The target was a CENP-V/GFA domain-containing protein from Chaetothyriales.

Target sequence: MPSGSCFCGNIKVEYTGDPAMTALCHCADCRKISGGLYSYNIVVPSSNFTVSDGTPKEISKTADSGKTIINGFCPECGTTLYRYGDSFGGKDGMRIIKAGILDDVGVINSNKPGVELFAPERVKWVASVDGAAQKEAM

Starting binder, a nanobody numbered sequentially along its chain: QVQLQESGGGLVQAGGSLRLSCAASGSTFNFDYLGWYRQAPGKQRELVAVILNGKINYADSVKGRFTISRDNAKNTVYLQMDSLRPEDTAVYYCNAGNGSEDSEEYWGQGTQVTVSS

The two are predicted to dock like this:
Amino acid sequence: MPSGSCFCGNIKVEYTGDPAMTALCHCADCRKISGGLYSYNIVVPSSNFTVSDGTPKEISKTADSGKTIINGFCPECGTTLYRYGDSFGGKDGMRIIKAGILDDVGVINSNKPGVELFAPERVKWVASVDGAAQKEAM
Amino acid sequence: QVQLQESGGGLVQAGGSLRLSCAASGSTFNFDYLGWYRQAPGKQRELVAVILNGKINYADSVKGRFTISRDNAKNTVYLQMDSLRPEDTAVYYCNAGNGSEDSEEYWGQGTQVTVSS
């Protein structure tokens, strides 16, 4: 059962089953949320995802489309752990795990991204992932 | 306008099977995201099964017992439910949309599944 934690360790999460999608996202919001050049995401049904310790804080943003996007983060250290929004069946549909927080790098190595979202926005000196589908948006 | 309609619900004994159908009308059945959800009395709605960009995924509670499939020629998505348990009792809804956070999503009206012990 893959598990992860925030930087300070106060919040722990787990997921079960196979991911529905593995992705890099190159959009500006993902750069701002991660503080990196993209986000690395594992998408699972919400029923397969658990906050096993601690209490994340959630913050919402309205996307350009008018749809709500919610990020769950640790209020003590600021680590973003997961995201969901109005799409993908809403709160009860999917959880988008910011999968760089997973504790076992072996799980990360085994879950090479299958798709790169917002590929035209990829920082120009970052190479694409071989074999990943390149999408203009999500 | 796209409309989704579920059918195939009913009363069944534990261990039995049902096949749910969700037919789309009003547009081409060309969605990146096709899912089945359920809501039991007094509980939050939960995702049961999904086809996302051609890849199938299941909630752990139904994996190995339920099968989602699609028939694009009939604009229909199916949920085959085998080895049913009383805890599978719920209203089942289908949902369709594109896999973007910026796209429209559509919901059906729901079909009742009741599993007696």
């Amino acid at each position: 059962m893959p598990s992860g934690s925030c930087f300070c360790g106060n919040i722990k999460v787990e997921y079960t089953g196979d991911p529905a999608m593995t992705a890099l996202c190159h959009c500006a919001d993902c750069r701002k949320i991660s503080g990196g050049l993209y986000s690395y995401n594992i998408v699972v049904p919400s029923s397969n995802f658990t906050v096993s310790d601690g209490t994340p804080k959630e913050i919402s943003k309205t996307a350009d489309s008018g749809k709500t996007i919610i990020n769950g983060f640790c209020p003590e250290c600021g680590t973003t752990l997961y995201r969901y929004g109005d799409s993908f069946g809403g709160k009860d549909g999917m959880r988008i795990i910011k999968a760089g927080i997973l504790d076992d790098v072996g799980v990360i190595n085994s879950n090479k991204p299958g798709v790169e979202l917002f590929a035209p926005e990829r920082v120009k000196w970052v190479a694409s992932v071989d074999g990943a589908a390149q999408k203009e948006a999500m | 306008q796209v409309q989704l309609q579920e059918s195939g619900g009913g009363l069944v004994q534990a261990g039995g099977s049902l096949r749910l159908s969700c037919a789309a009308s009003g547009s081409t059945f060309n969605f990146d995201y096709l899912g089945w959800y359920r809501q039991a009395p007094g509980k939050q709605r939960e995702l049961v099964a999904v086809i996302l960009n051609g890849k199938i995924n299941y909630a752990d509670s139904v994996k190995g017992r339920f099968t989602i499939s699609r028939d694009n020629a009939k604009n229909t998505v199916y949920l085959q439910m085998d080895s049913l348990r009383p805890e599978d009792t719920a209203v089942y809804y289908c949902n369709a949309g594109n896999g973007s956070e910026d796209s429209e999503e559509y919901w059906g009206q729901g079909t009742q599944v009741t599993v007696s012990s």

All structures and outcomes here are computed predictions, and none has been tested by experiment.

## Trial 1: S100D

With S100D, the binder was predicted to bind the target about as well as the starting design, which remained the template. In the binder's CDR3 loop, S100 had made a backbone hydrogen bond to target S87 and rested against target M138. Aspartate kept the bond, which needs no particular side chain, but lost the M138 contact. Nearby, binder D102 gained a hydrogen bond to the backbone of target S65.

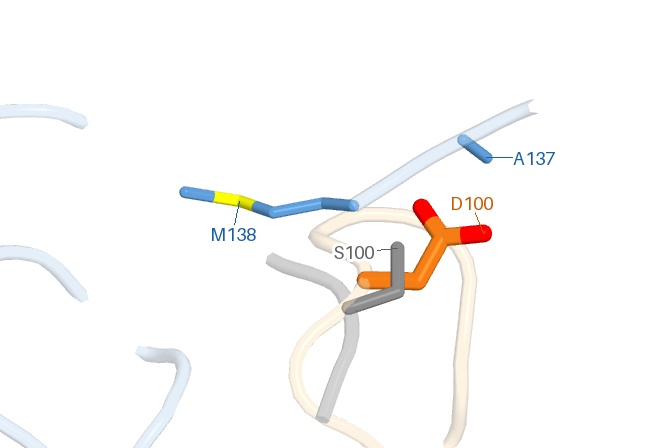
S100D near target A137 and M138, with the old side chain in gray, the new one in orange and target residues in blue. The close-ups each come from a single predicted structure, whose polar contacts are dashed; a bond that most other predictions lack is treated as absent in the text.

## Trial 2: E101M

There was reason to expect that E101M would make binding neither stronger nor weaker, so the template stayed. Binder E101, in CDR3, had touched target I69 and formed a salt bridge with target R83. Methionine gave up the bridge, lay against target I69, F88 and M138, and hydrogen-bonded through its backbone to target S87. Binder L52 lost contact with target F88. The nonpolar gains apparently just offset the losses.

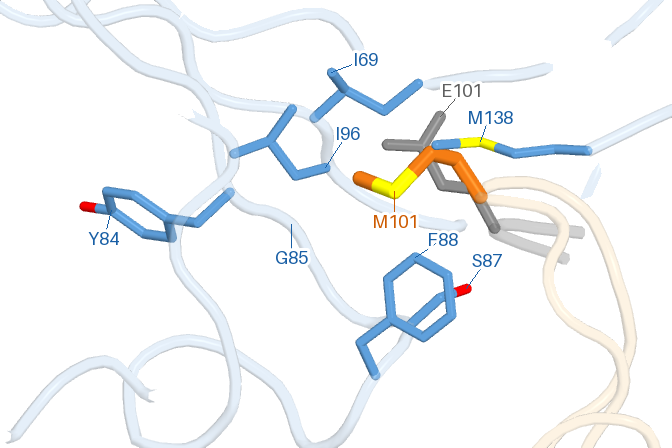
E101M among target I69, S87, F88, I96 and M138.

## Trial 3: E105D

Predicted binding improved with E105D, and this variant became the template. At this CDR3 position, both glutamate and aspartate sat against target S87 and hydrogen-bonded to the backbone of target F88 and G89.

The differences lay elsewhere. Binder Y33 reached target M94 and binder S103 made a backbone hydrogen bond to target S87, while binder L47, L52 and E101 lost their contacts with target M94, F88 and I69, respectively. Aspartate is one carbon shorter, so keeping the same bonds may have required a slightly different, more favorable seating of the binder.

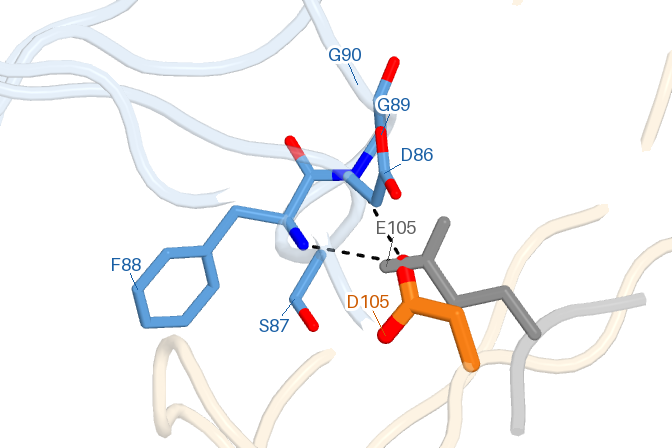
E105D beside the target loop running from D86 to G90.

## Trial 4: Y33D

The bottom line on Y33D was poorer predicted binding, and the change was dropped. Binder Y33, in CDR1, had hydrogen-bonded to the backbone of target F88 and pressed against target F88 and M94. With aspartate, the complex could not be modelled with confidence, so no new contacts could be described. A short, charged side chain was probably a poor substitute for a ring between these hydrophobic residues.

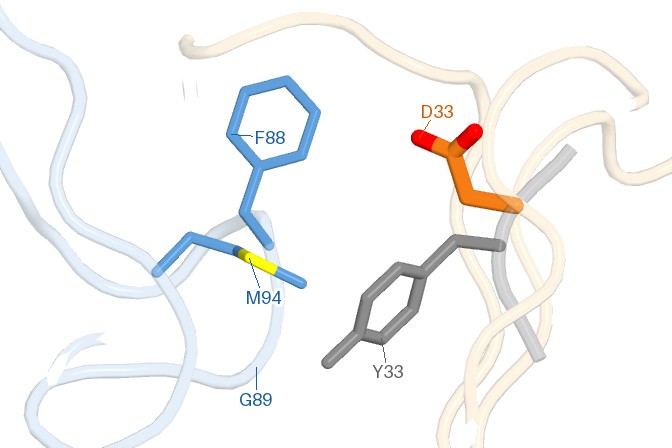
Y33D with target F88, G89 and M94.

## Trial 5: E101M

Our model suggested that E101M, now made alongside E105D, enhanced recognition of the target, and it joined the template. Here binder E101 had formed a salt bridge with target R83, contacted target R83 and I96, and made a backbone hydrogen bond to target S87. Methionine instead settled among target I69, Y84, G85, F88 and I96. Binder L52 regained target F88 and binder D102 made a backbone hydrogen bond to target S65, although binder Y33 and Y37 lost their bonds to the target's F88 backbone.

A flexible, nonpolar side chain plausibly suited this largely hydrophobic patch. The same change had been neutral in trial 2, so its value appeared to depend on the presence of D105.

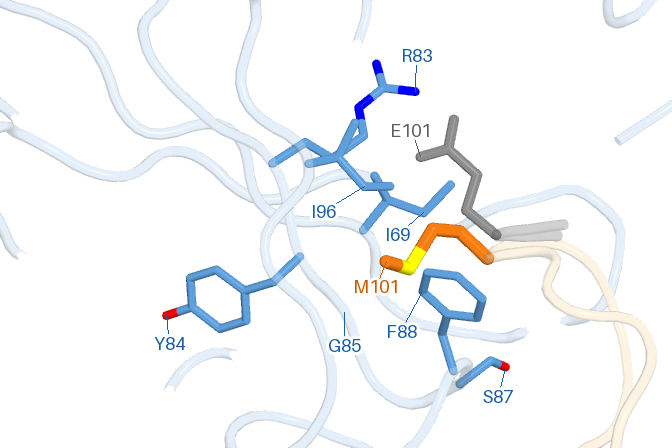
E101M among target I69, R83, Y84, G85, F88 and I96.

## Trial 6: D32S

Against the target, the D32S form was predicted to perform on a par with the template and was not adopted. Binder D32, in CDR1, had formed a salt bridge with target K135, whereas serine made no lasting contact. The bridge evidently contributed little, as often happens when water competes for both charges.

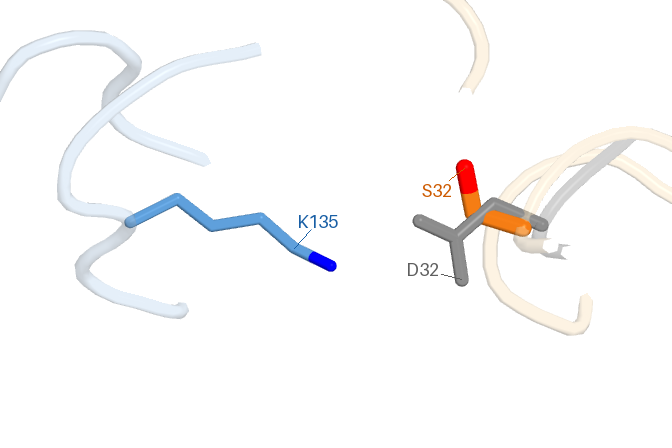
D32S and target K135.

## Trial 7: M101W

The M101W variant was computed to bind about the same as the template, so methionine stayed. Tryptophan kept this CDR3 position's contacts with target F88 and I96, left target I69, Y84 and G85, and reached target M21, A23, C25, N41, V43 and L117. Binder Y37 regained its bond to the target's F88 backbone, while binder Y33 lost target M94. The region seemed able to accommodate a large ring, but touching more of the target brought no predicted advantage.

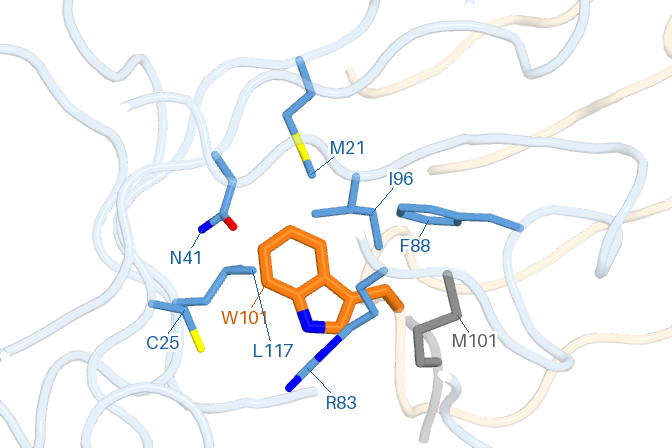
M101W with target residues including M21, C25, N41, F88, I96 and L117.

## Trial 8: N57A

N57A gave reason to expect much stronger binding, and it was carried into the template. Binder N57, in CDR2, had hydrogen-bonded to the backbone of target D18 and touched target A20. Alanine lost that bond and fitted against target A20 and P45.

Binder L47 gained a backbone-to-backbone hydrogen bond with target D92 and a contact with target G93, and binder L52 reached target M94. In exchange, binder K55 lost its bond to the target's P19 backbone, and binder M101 left target I69 and G85. Alanine and proline offer a small nonpolar surface. A methyl group probably matched it better than an amide, which must shed water to be buried, and may have let the neighboring framework sit closer.

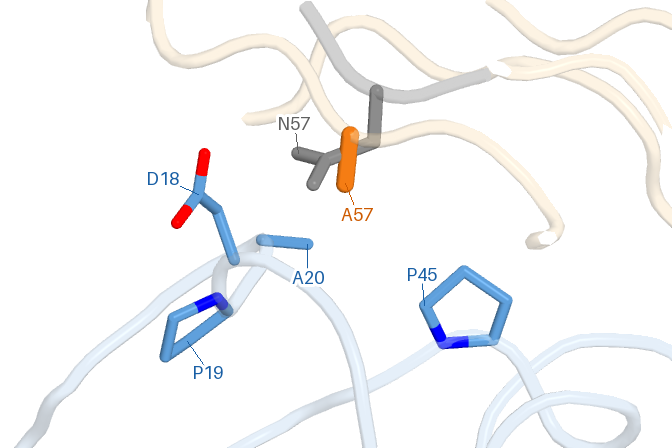
N57A facing target D18, P19, A20 and P45.

## Trial 9: S100D

Predicted binding held when S100D was tried on this newer template, and the change was again set aside. Binder S100 now only grazed target M138. Aspartate made fuller contact with it, but a carboxylate has little to gain from a methionine, which may explain the indifference.

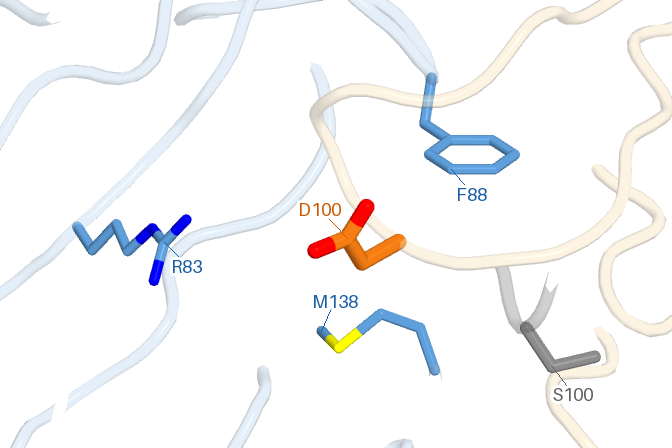
S100D near target R83, F88 and M138, with the old binder laid onto the new pose.

## Trial 10: G99Y

For G99Y, the bottom line was that predicted binding was unaffected, and the template kept its glycine. Binder G99, in CDR3, had only brushed target F88 and M138. Tyrosine lay against target M21, F88, L117 and K135. Binder M101 also regained target I69, and binder D105 gained a bond to the target's G89 backbone. The contacts did not explain why these additions brought no benefit.

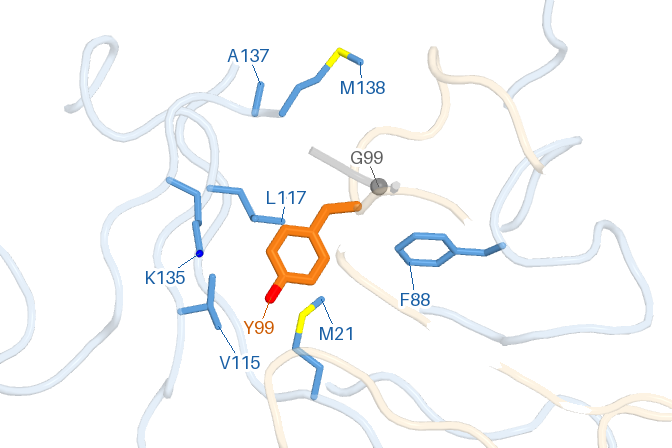
G99Y among target M21, F88, L117, K135 and M138.

## Trial 11: S100G

The model suggested that S100G did not affect recognition of the target, and it was not kept. Serine had scarcely met target M138, and glycine made only glancing contact with target S87 and M138. Binder Y33 traded its contact with target M94 for a bond to the target's F88 backbone. The serine side chain therefore appeared dispensable.

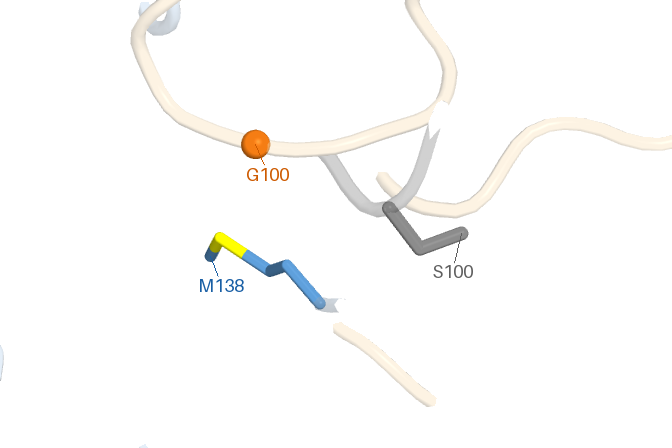
S100G near target M138, with the old binder laid onto the new pose.

## Trial 12: Y58K

The Y58K form was predicted to perform worse against the target than the template and was discarded. Binder Y58, in CDR2, met the target through a backbone hydrogen bond to N48, which lysine preserved. However, binder Y33 and L52 both lost target M94, and binder K63 lost its salt bridge with target D18. The effect was presumably indirect, perhaps because the ring had supported the shape of the binding surface.

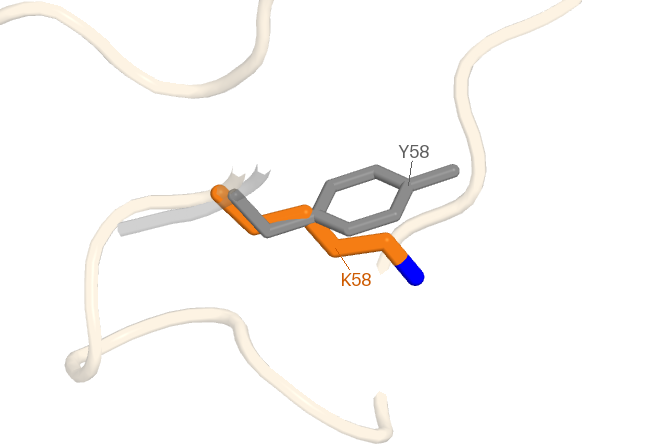
Y58K, with no target residue close enough to be drawn.

## Trial 13: Y58F

With Y58F, the binder was expected to bind about as well as the template, which stayed unchanged. Phenylalanine kept the backbone hydrogen bond to target N48. Binder L47 lost its backbone bond with target D92, but the contacts with target M94 survived. Since phenylalanine is tyrosine without the hydroxyl, that group seemed unnecessary.

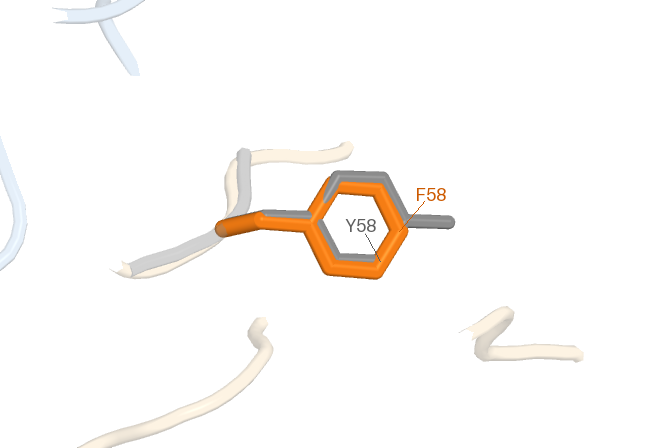
Y58F, with no target residue near enough to appear.

## Trial 14: Y58L

There was reason to expect weaker binding from Y58L, so tyrosine remained. The backbone bond to target N48 persisted once more. Binder S100 gained a backbone bond to target S87, and binder D105 a bond to the target's G89 backbone, but binder Y33 and L52 lost target M94, as they had with lysine.

Hydrophobic character alone was thus not enough at binder position 58. Taken together, the variants suggested that an aromatic ring there helped position other binder residues against the target.

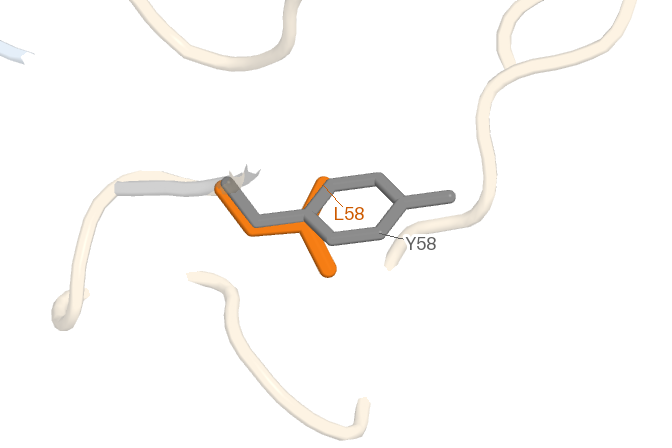
Y58L, with no target residue within drawing range.

## Trial 15: S100W

Binding was predicted to hold with S100W, and the template was retained. Where serine had just skimmed target M138, tryptophan spread across target M21, F88, I96, L117 and M138. Binder M101 gained contacts with target I69, R83 and G85, while binder Y33 lost target M94. As at binder positions 99 and 101, a ring reached the hydrophobic surface around target M21 and L117 without a predicted gain.

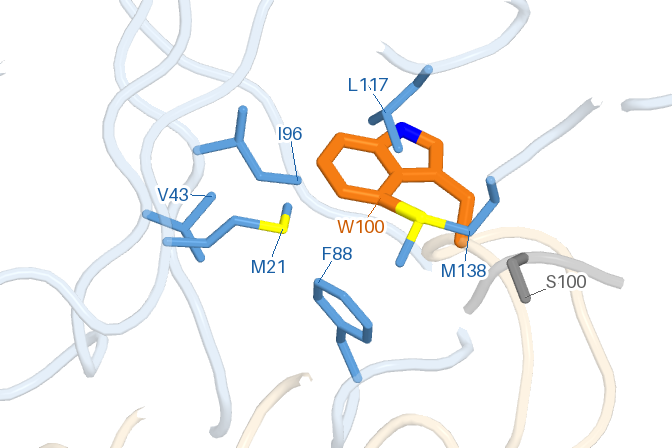
S100W among target M21, V43, F88, I96, L117 and M138, with the old binder laid onto the new pose.

## Trial 16: S103M

The bottom line on S103M was no change in predicted binding, so it was left out. Binder S103, in CDR3, had made only faint contact with target K67 and S87. The methionine variant formed a backbone hydrogen bond to target S87, but its longer side chain found no steady partner, which probably limited its effect.

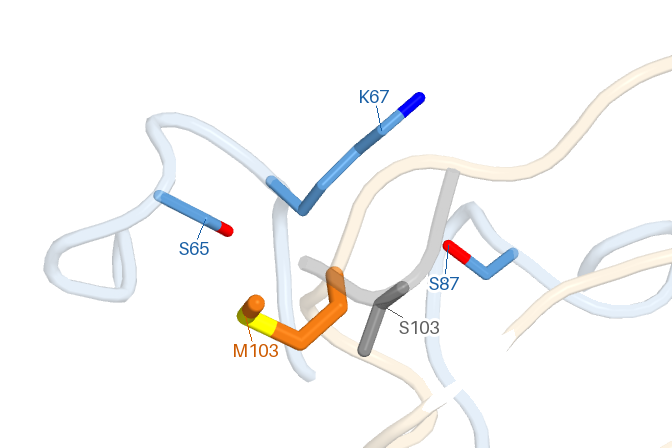
S103M near target S65, K67 and S87.

## Trial 17: G97N

Our model suggested that G97N enhanced recognition of the target, and the change was kept. Binder G97, at the start of CDR3, had made no stable contact, whereas asparagine rested against target F88. Binder Y33 regained its bond to the target's F88 backbone, binder R45 reached target D92 and binder M101 returned to target I69, although binder L52 lost target M94. The added side chain may have filled a gap beside F88, and replacing glycine may also have steadied the base of the loop.

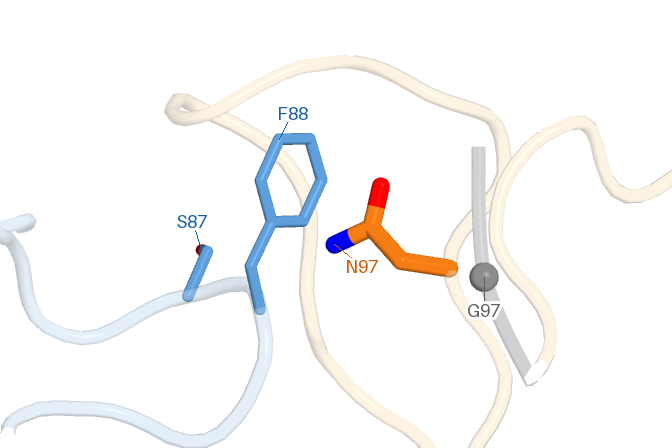
G97N beside target S87 and F88.

## What the predictions favor

The best design overall combined N57A+G97N+M101W's predecessor methionine at 101 with aspartate at 105, or N57A+G97N+E101M+E105D relative to the start. It was predicted to bind far better than the starting nanobody, with a confidently modelled interface.

Final sequence: QVQLQESGGGLVQAGGSLRLSCAASGSTFNFDYLGWYRQAPGKQRELVAVILNGKIAYADSVKGRFTISRDNAKNTVYLQMDSLRPEDTAVYYCNANNGSMDSEDYWGQGTQVTVSS

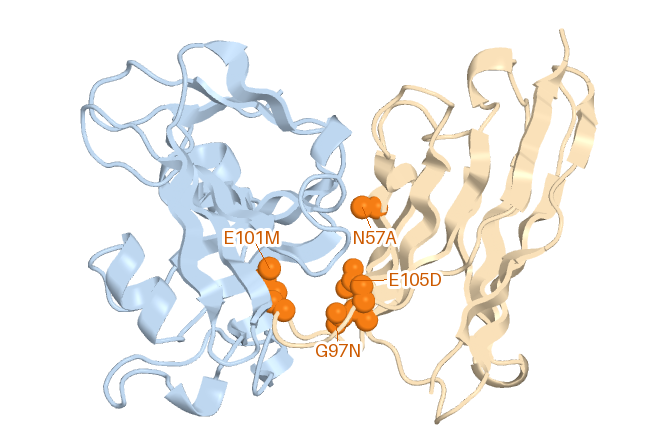
The whole final complex, with the target in pale blue, the binder in pale orange and the side chains that differ from the start as orange spheres.

The predictions favor a binder built around the target's S87, F88 and G89 loop. Its backbone takes hydrogen bonds from binder Y33, Y37 and D105, with the shorter acid preferred at 105. The F88 ring is flanked by binder Y33, N97 and M101, which argues for an aromatic residue at 33, asparagine over glycine at 97 and, once D105 is present, a nonpolar residue at 101.

On the CDR2 side, the predictions favor a small nonpolar side chain at binder position 57, facing target A20 and P45, and an aromatic ring at 58. Binder L47, V50 and L52 supply hydrophobic cover for target P45, M94 and M21, although these positions were not varied.

The changes to avoid are aspartate at binder position 33, lysine or leucine at 58, and a return to asparagine at 57. Binder positions 32, 99, 100 and 103 tolerated the substitutions tried, and large rings in CDR3 added contacts without improving predicted binding. The modelled gains came from modest side chains that fitted their surroundings, even at the cost of a salt bridge or a hydrogen bond.